# Changing a nanobody against a Burkholderia BON domain-containing protein

The target is a BON domain-containing protein from Burkholderia.

Target sequence: MAGRDATLTAKVKTALTGTAGLSSGDIHVRTRHGNVTLTGSVPDDRQRAIAIDVVKQIDGVRGVHDQLTIASQ

Starting nanobody, numbered sequentially along the chain: QVQLVESGGGLVQAGGSLRLSCAASGFTNPNIIHWWYRQAPGKEREWVAAISSGSGRTWYADSVKGRFTISRDNAKNTVYLQMNSLKPEDTAVYYCNVDERITPNFYEFYWGQGTQVTVSA

Here is the predicted structure of the unmutated complex.
């Protein structure tokens, strides 16, 4: 279980970092049993929605705990 | 035991129409968003359309606006994607997807098996 969670966490981090239009530098990722927890911040609601969409498409993701905040610039 | 079953895919000539269906069952929470995604060969999967079960509000990707319409039949718990003016570029596997809101900040995601749409020139 721990190895699968570490692998999924790496996939999610890689996908978020590679996503155009998403400021992912302040997004923190944990996974547990296919559930992804997103903490930290994004600049606006549009980028929050982009982050969730990216995560939901990753193989092995069953759900997301969205704990992101909006950090205006 | 959430289940999503897509149907309605097939082969159609450019300019034609198809209607996809997604029959959904097993949800216990009324706050769901139904999505259609598609994945063309060699491309990343992309969202196409969405509809909220609560408000009935709809969203479309720019590439399909004016051609595709998402709708929901609450009595049948079924979501439809009406695809008109089809182009070869619309060729893809189309996936039904649901975001079920379990708590205010936790969503679970469910995917159908996909249905093939092929648009010939």
């Amino acid at each position: 279980m721990a190895g699968r969670d570490a692998t999924l966490t790496a996939k999610v981090k890689t996908a978020l970092t590679g996503t155009a239009g998403l400021s992912s530098g302040d997004i923190h990722v944990r996974t547990r049993h296919g559930n992804v927890t997103l903490t930290g911040s994004v600049p606006d609601d549009r980028q929050r929605a982009i982050a969730i969409d990216v995560v939901k498409q990753i193989d092995g993701v069953r759900g997301v705990h969205d704990q992101l905040t909006i950090a205006s610039q | 035991q959430v289940q999503l079953v897509e149907s309605g895919g097939g082969l159609v000539q450019a300019g034609g129409s198809l209607r996809l269906s997604c029959a959904a069952s097993g949800f216990t929470n009324p706050n769901i968003i139904h999505w259609w995604y598609r994945q063309a060969p060699g491309k990343e999967r992309e969202w196409v359309a969405a509809i909220s079960s609560g408000s009935g509000r709809t969203w479309y990707a720019d590439s399909v606006k004016g051609r595709f319409t998402i709708s929901r039949d609450n009595a049948k718990n079924t979501v439809y994607l009406q695809m008109n003016s089809l182009k070869p570029e619309d060729t893809a596997v189309y996936y039904c997807n649901v975001d079920e809101r379990i708590t205010p900040n936790f969503y679970e995601f469910y995917w159908g098996q996909g249905t093939q749409v092929t648009v010939s020139a």

Every structure and binding outcome here is a computer prediction, not a measurement.

## Phe106Lys + Tyr107Asp + Phe109Leu

Predicted binding is much weaker than for the starting design, our first incumbent. All three changes fall in the nanobody's CDR3. There, Phe106 lies against the target's Asn35, Gly63, Val64 and His65, Tyr107 against Val64, and Phe109 against Lys56, Val61, Gly63 and Val64. Removing three rings and adding two charges probably disrupts this packing, though the model cannot place the mutant reliably.

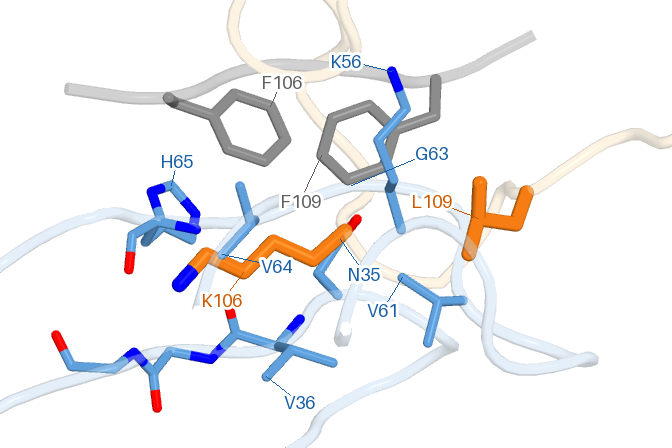
Phe106Lys and Phe109Leu laid onto the incumbent's pose near target Lys56, Val64 and His65, with old side chains gray, new ones orange and the target blue. Throughout, dashed lines are the polar contacts of just the one model drawn; only those that persist from model to model count as bonds in the text.

## Asn105Ser + Phe106Asn + Phe109Tyr

This trio also weakens predicted binding sharply, leaving no dependable pose. The nanobody's Asn105 hydrogen-bonds to target Asp66 backbone to backbone, which serine could do too. The added polarity at the two phenylalanine sites is a likelier culprit, but the effects cannot be separated.

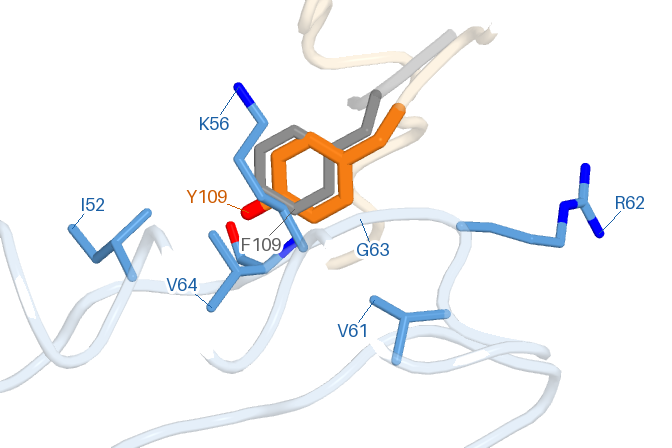
Phe109Tyr laid onto the incumbent's pose, among target Ile52, Lys56, Val61 and Val64.

## Asn31Asp + Ile32Tyr + Asn105Thr

Predicted binding is stronger, and this mutant becomes the incumbent. Positions 31 and 32, in CDR1, have no consistent target contact before or after, and Thr105 keeps the backbone hydrogen bond to target Asp66. Threonine favors extended backbones and may steady that pairing, but the contacts neither explain the gain nor single out one change.

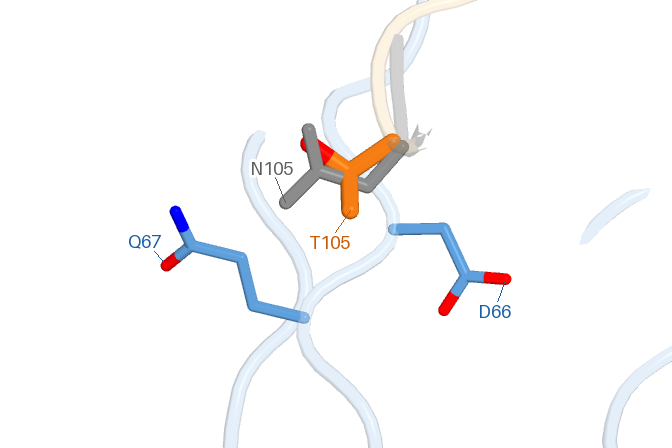
Asn105Thr beside target Asp66 and Gln67.

## Phe109Leu

On its own, Phe109Leu makes predicted binding far weaker. Leucine keeps the backbone hydrogen bond to target Arg62 and packs against Lys56, Arg62 and Gly63, but loses Val61 and Val64. The nanobody's Tyr107 also stops packing on Val64. Being hydrophobic is apparently not enough here: the ring's reach and flat shape seem to matter.

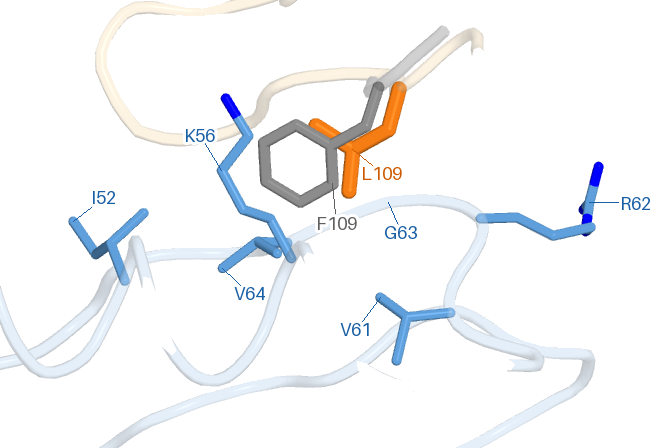
Phe109Leu among target Lys56, Val61, Arg62 and Val64.

## Asn97Asp

Predicted binding falls steeply with Asn97Asp. In the incumbent, this CDR3 asparagine hydrogen-bonds to Lys56 on the target's helix. Aspartate might seem a natural partner for lysine, yet no reliable pose emerges. The nanobody's Asp99 already forms a salt bridge with that lysine, so a second negative charge nearby may be unwelcome.

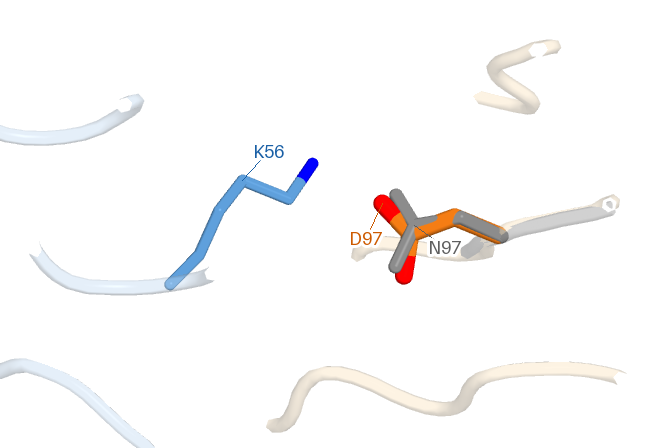
Asn97Asp laid onto the incumbent's pose next to target Lys56.

## Tyr107Pro + Glu108Pro + Phe109Ser

The result is much weaker predicted binding and an uncertain placement. The incumbent's Tyr107 and Phe109 make backbone hydrogen bonds to target Val64 and Arg62, as one strand pairs with another, while Glu108 only grazes Arg62 and Gly63. Prolines lack a backbone NH and probably spoil this pairing, and serine cannot fill a ring's space.

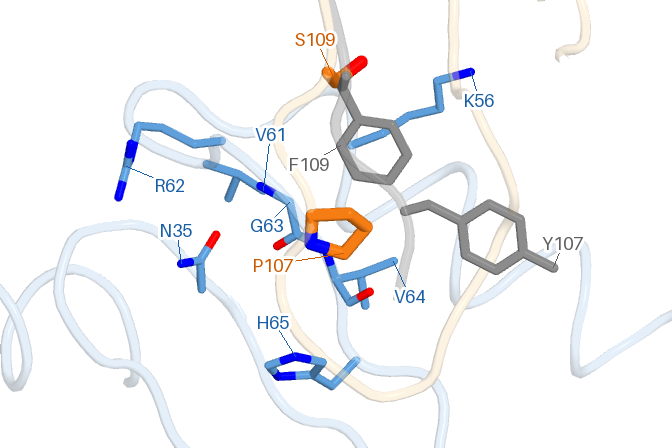
Phe109Ser and Tyr107Pro laid onto the incumbent's pose along target Arg62, Gly63 and Val64.

## Asp99Phe + Phe106Tyr + Tyr107Pro

This mutant is predicted to bind far more weakly, and its pose is unresolved. Phenylalanine at 99 cannot form the salt bridge to target Lys56, and proline at 107 threatens the backbone bond to Val64. Either could suffice, so we learn little about tyrosine at 106.

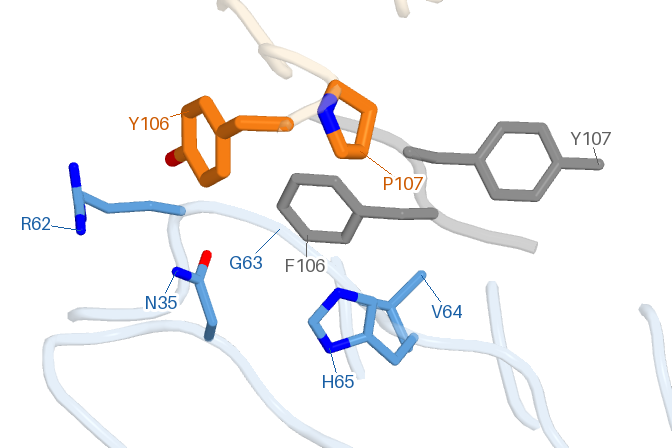
Phe106Tyr and Tyr107Pro laid onto the incumbent's pose near target Asn35, Val64 and His65.

## Phe106Tyr + Tyr107Phe + Phe109Tyr

These swaps only add or remove hydroxyl groups, yet predicted binding is much weaker. Tyr106 keeps the same target neighbors, and both 107 and 109 keep their backbone bonds. However, Phe107 no longer packs on target Val64, and Tyr109 loses Val61. The fit appears sensitive to small differences, though no single swap can be blamed.

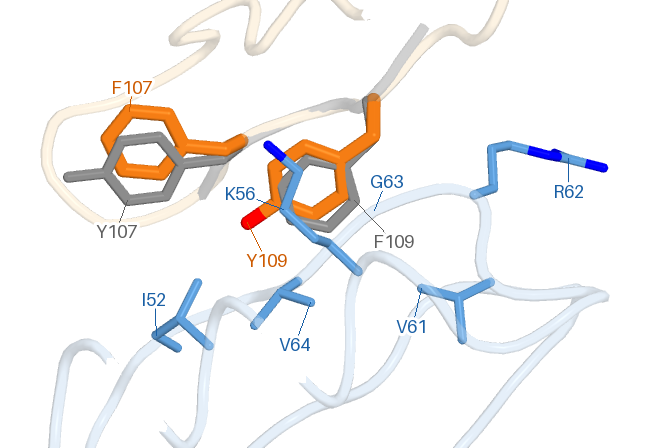
Phe109Tyr and Tyr107Phe near target Lys56, Val61 and Val64.

## Asp99Glu + Phe106Leu + Tyr107Phe

Another conservative set brings another large drop in predicted binding, with no trustworthy pose. Glutamate keeps the charge, but its extra length may misalign the salt bridge to target Lys56. The other changes alter side chains that rest on the target's strand around Val64 and could contribute too.

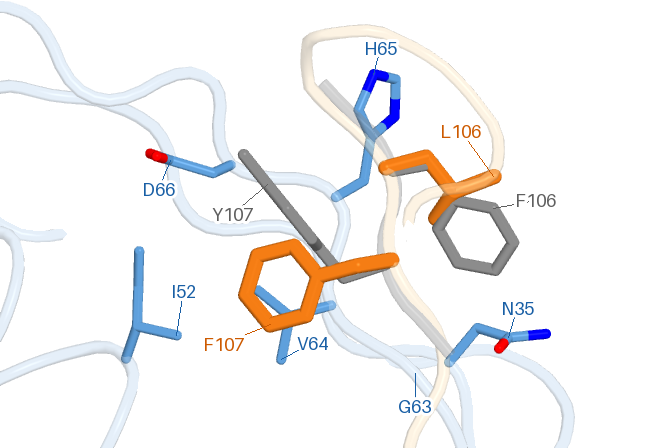
Tyr107Phe and Phe106Leu near target Asn35, Val64 and His65.

## Phe109Trp

Tryptophan at 109 leaves predicted binding far weaker, and the model cannot settle on a pose. Phenylalanine fits between the target's helix at Lys56 and its strand at Val64, and the double ring is probably too large for that space. With leucine also faring poorly, the site looks selective for shape.

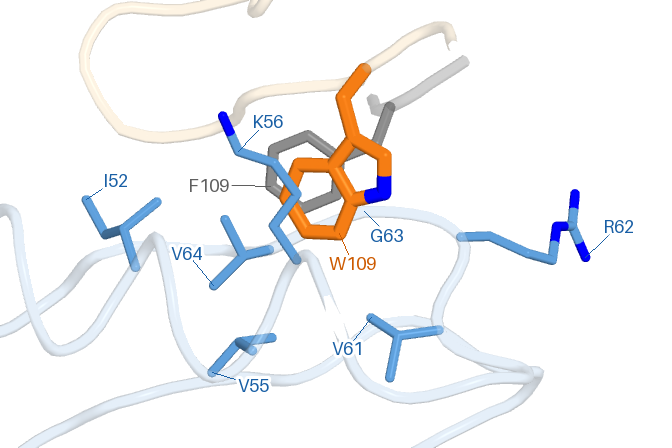
Phe109Trp among target Ile52, Lys56, Val61 and Val64.

## Glu108Leu

Glu108Leu strengthens predicted binding and joins the three earlier changes in a new incumbent. Glutamate only brushes target Arg62 and Gly63, and leucine does the same while also just reaching Asn35. Such light contacts explain little. A nonpolar side chain may sit more comfortably at this edge or help CDR3 stay extended.

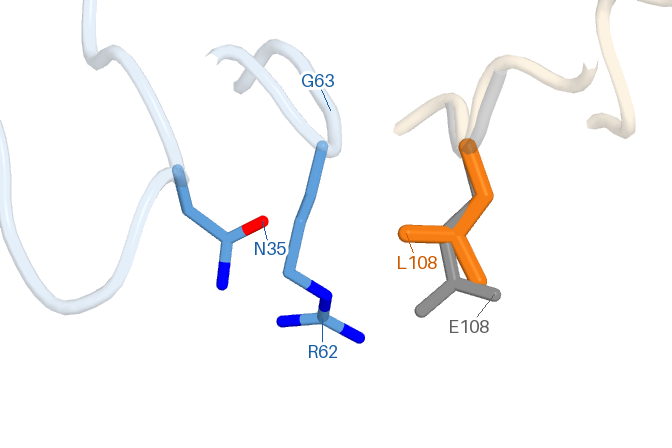
Glu108Leu beside target Asn35, Arg62 and Gly63.

## Phe106Ile + Tyr107Ser + Phe109Ile

Predicted binding is far weaker than the incumbent's, with no well-defined pose. All three rings that cover the target's Val64 are gone, including Phe109, which in this incumbent also reaches Ile52. Isoleucine suits strands, but these smaller side chains probably cannot cover the same surface.

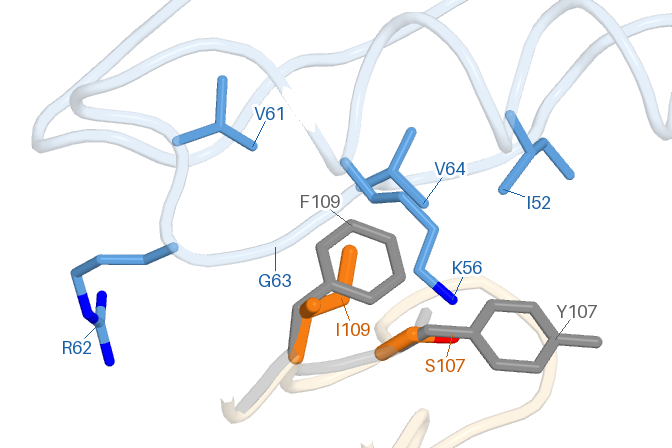
Phe109Ile and Tyr107Ser laid onto the incumbent's pose near target Ile52, Val61 and Val64.

## Phe109Lys

A lysine here greatly weakens predicted binding and leaves the placement in doubt. In the incumbent's arrangement, it would put a positive charge among the target's hydrophobic Ile52, Val61 and Val64, right beside Lys56. Lost ring packing and charge repulsion are both plausible costs.

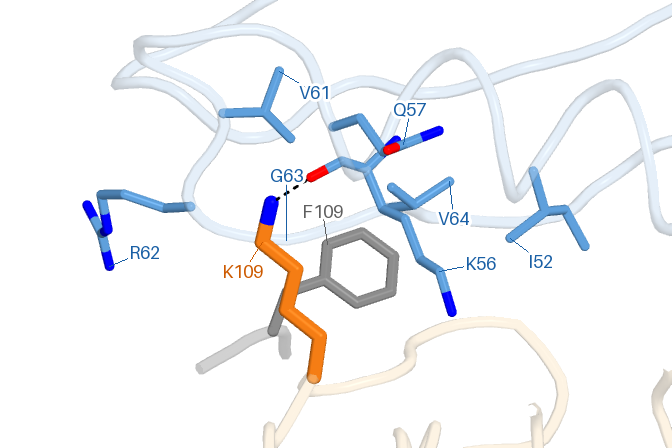
Phe109Lys among target Ile52, Lys56, Val61 and Val64.

## Asn97Asp + Phe106Glu + Phe109Trp

Together these give much weaker predicted binding and no reliable pose. Asn97Asp and Phe109Trp, both next to target Lys56, were each very costly alone. Adding glutamate at 106 does not rescue them, and its own effect is hidden.

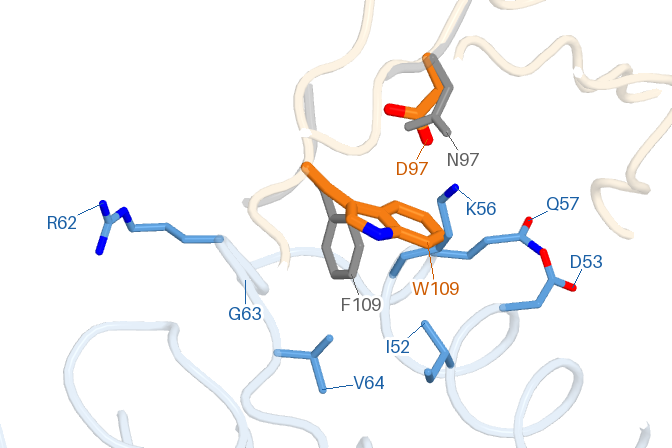
Phe109Trp and Asn97Asp laid onto the incumbent's pose around target Ile52, Asp53 and Lys56.

## Leu108Gly

Predicted binding becomes much weaker with Leu108Gly, although the contacts hardly move. Glycine still grazes target Arg62 and Gly63 and loses only the faint touch on Asn35, while the nanobody's Phe109 gains packing on Arg62. Glycine's flexibility may loosen the backbone between the two residues that pair with target Val64 and Arg62.

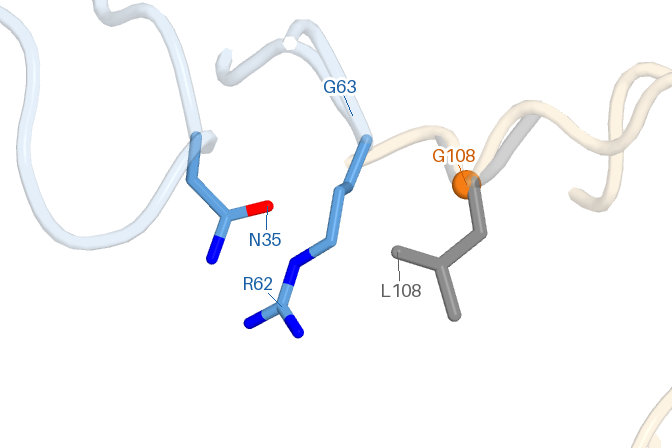
Leu108Gly beside target Asn35, Arg62 and Gly63.

## Thr105Arg + Phe106Ile + Phe109Tyr

This combination is expected to bind far more weakly and cannot be placed with confidence. The incumbent's Thr105 hydrogen-bonds to target His65 as well as pairing with Asp66, and a long arginine may not reproduce that. Tyrosine at 109 again accompanies a large loss, though it has not been tested alone.

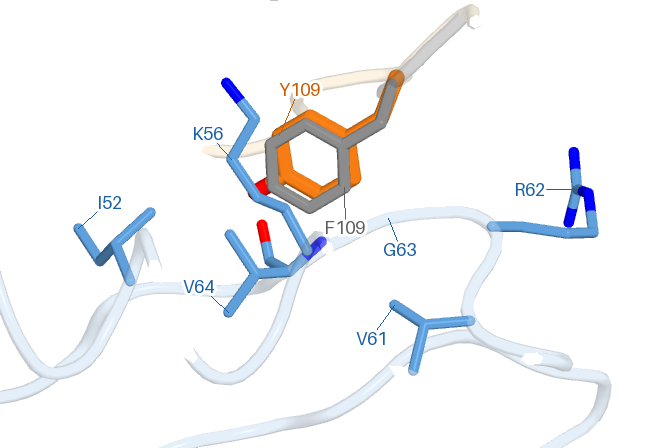
Phe109Tyr laid onto the incumbent's pose near target Ile52, Lys56, Val61 and Val64.

## Phe106Gln

Predicted binding is essentially unchanged, and the incumbent stays. Glutamine keeps contact with target His65 but gives up Asn35, Gly63 and Val64. So Phe106 seems to contribute less than its packing suggests, perhaps because a polar side chain also suits a spot beside histidine and asparagine. The earlier losses involving 106 may owe more to the accompanying changes.

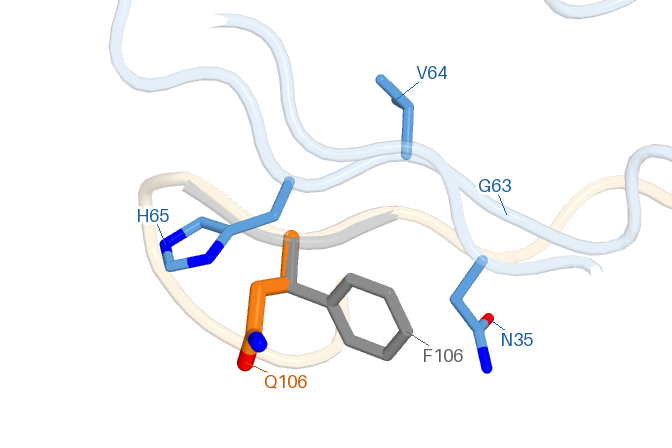
Phe106Gln near target Asn35, Gly63, Val64 and His65.

## Leu108Gln

Glutamine at 108 gives weaker predicted binding, though the drop is smaller than with glycine. It brushes target Arg62 and Gly63 but no longer reaches Asn35. Leucine has now outperformed glutamate, glutamine and glycine, which suggests that both nonpolar bulk and a restrained backbone help here.

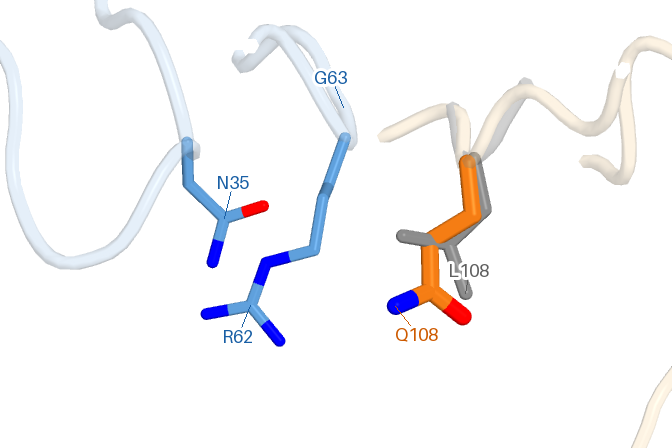
Leu108Gln beside target Asn35, Arg62 and Gly63.

## Thr28Leu + Thr58Ile + Asp99Gly

Predicted binding weakens greatly. Positions 28 in CDR1 and 58 in CDR2 have no lasting target contact either way, whereas Gly99 loses the salt bridge to target Lys56. The nanobody's Tyr107 also loses packing on Val64, and Phe109 on Val61, although framework Arg45 gains a hydrogen bond to the backbone of target Gln57. The missing salt bridge is the likeliest cause, but it is not isolated.

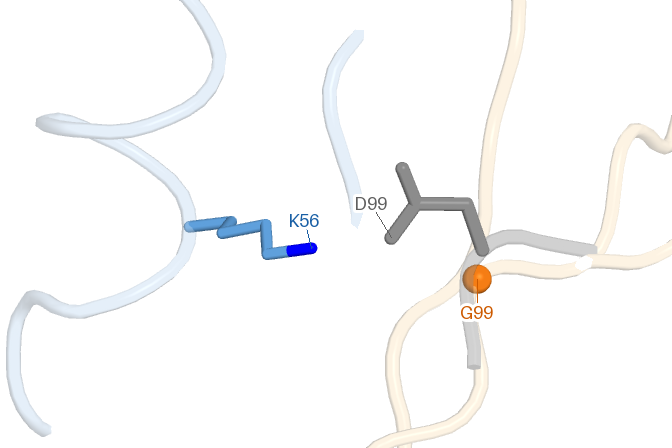
Asp99Gly next to target Lys56.

## What this target wants from a binder

The best design carries Asn31Asp + Ile32Tyr + Asn105Thr + Glu108Leu. Its predicted binding is much stronger than the starting nanobody's, and its interface is modelled with confidence.

Final sequence: QVQLVESGGGLVQAGGSLRLSCAASGFTNPDYIHWWYRQAPGKEREWVAAISSGSGRTWYADSVKGRFTISRDNAKNTVYLQMNSLKPEDTAVYYCNVDERITPTFYLFYWGQGTQVTVSA

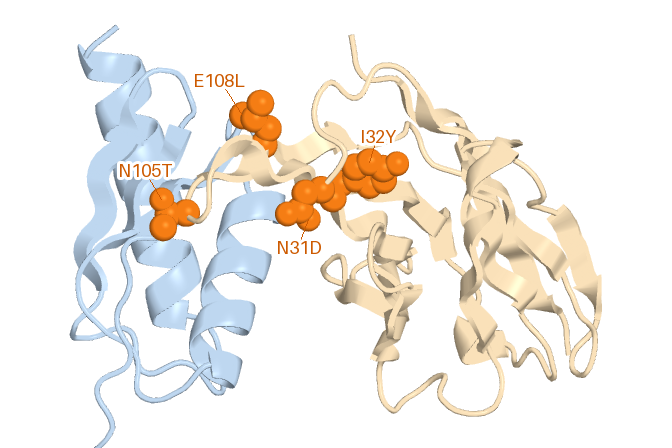
The final complex, with the target pale blue, the nanobody pale orange and the side chains that differ from the start as orange spheres.

The predictions favor an extended CDR3 whose positions 105, 107 and 109 pair backbone to backbone with target Asp66, Val64 and Arg62. Phe109 is the clearest side-chain preference, packing against the target's Ile52, Lys56, Val61, Gly63 and Val64. Leucine, tryptophan and lysine each do far worse there. Tyr107 and Thr105 are worth keeping, though neither position was changed alone. Position 108 prefers leucine despite its light contact, while 106 accepts glutamine as well as phenylalanine.

On the target's helix, the predictions favor meeting Lys56 with a neutral hydrogen-bonding Asn97 and a negatively charged Asp99. The nanobody's untested framework residues complete the site: Tyr37 hydrogen-bonds to target Asp53 and Lys56, Arg45 bonds to Gln57, and Trp111 rests on Lys56 and Gln57.

The modelled results argue against reshaping the ring at 109, adding a negative charge at 97 or putting glycine at 108. With less certainty, since these changes came in groups, they also discourage replacing Asp99 or putting proline in the paired stretch of CDR3.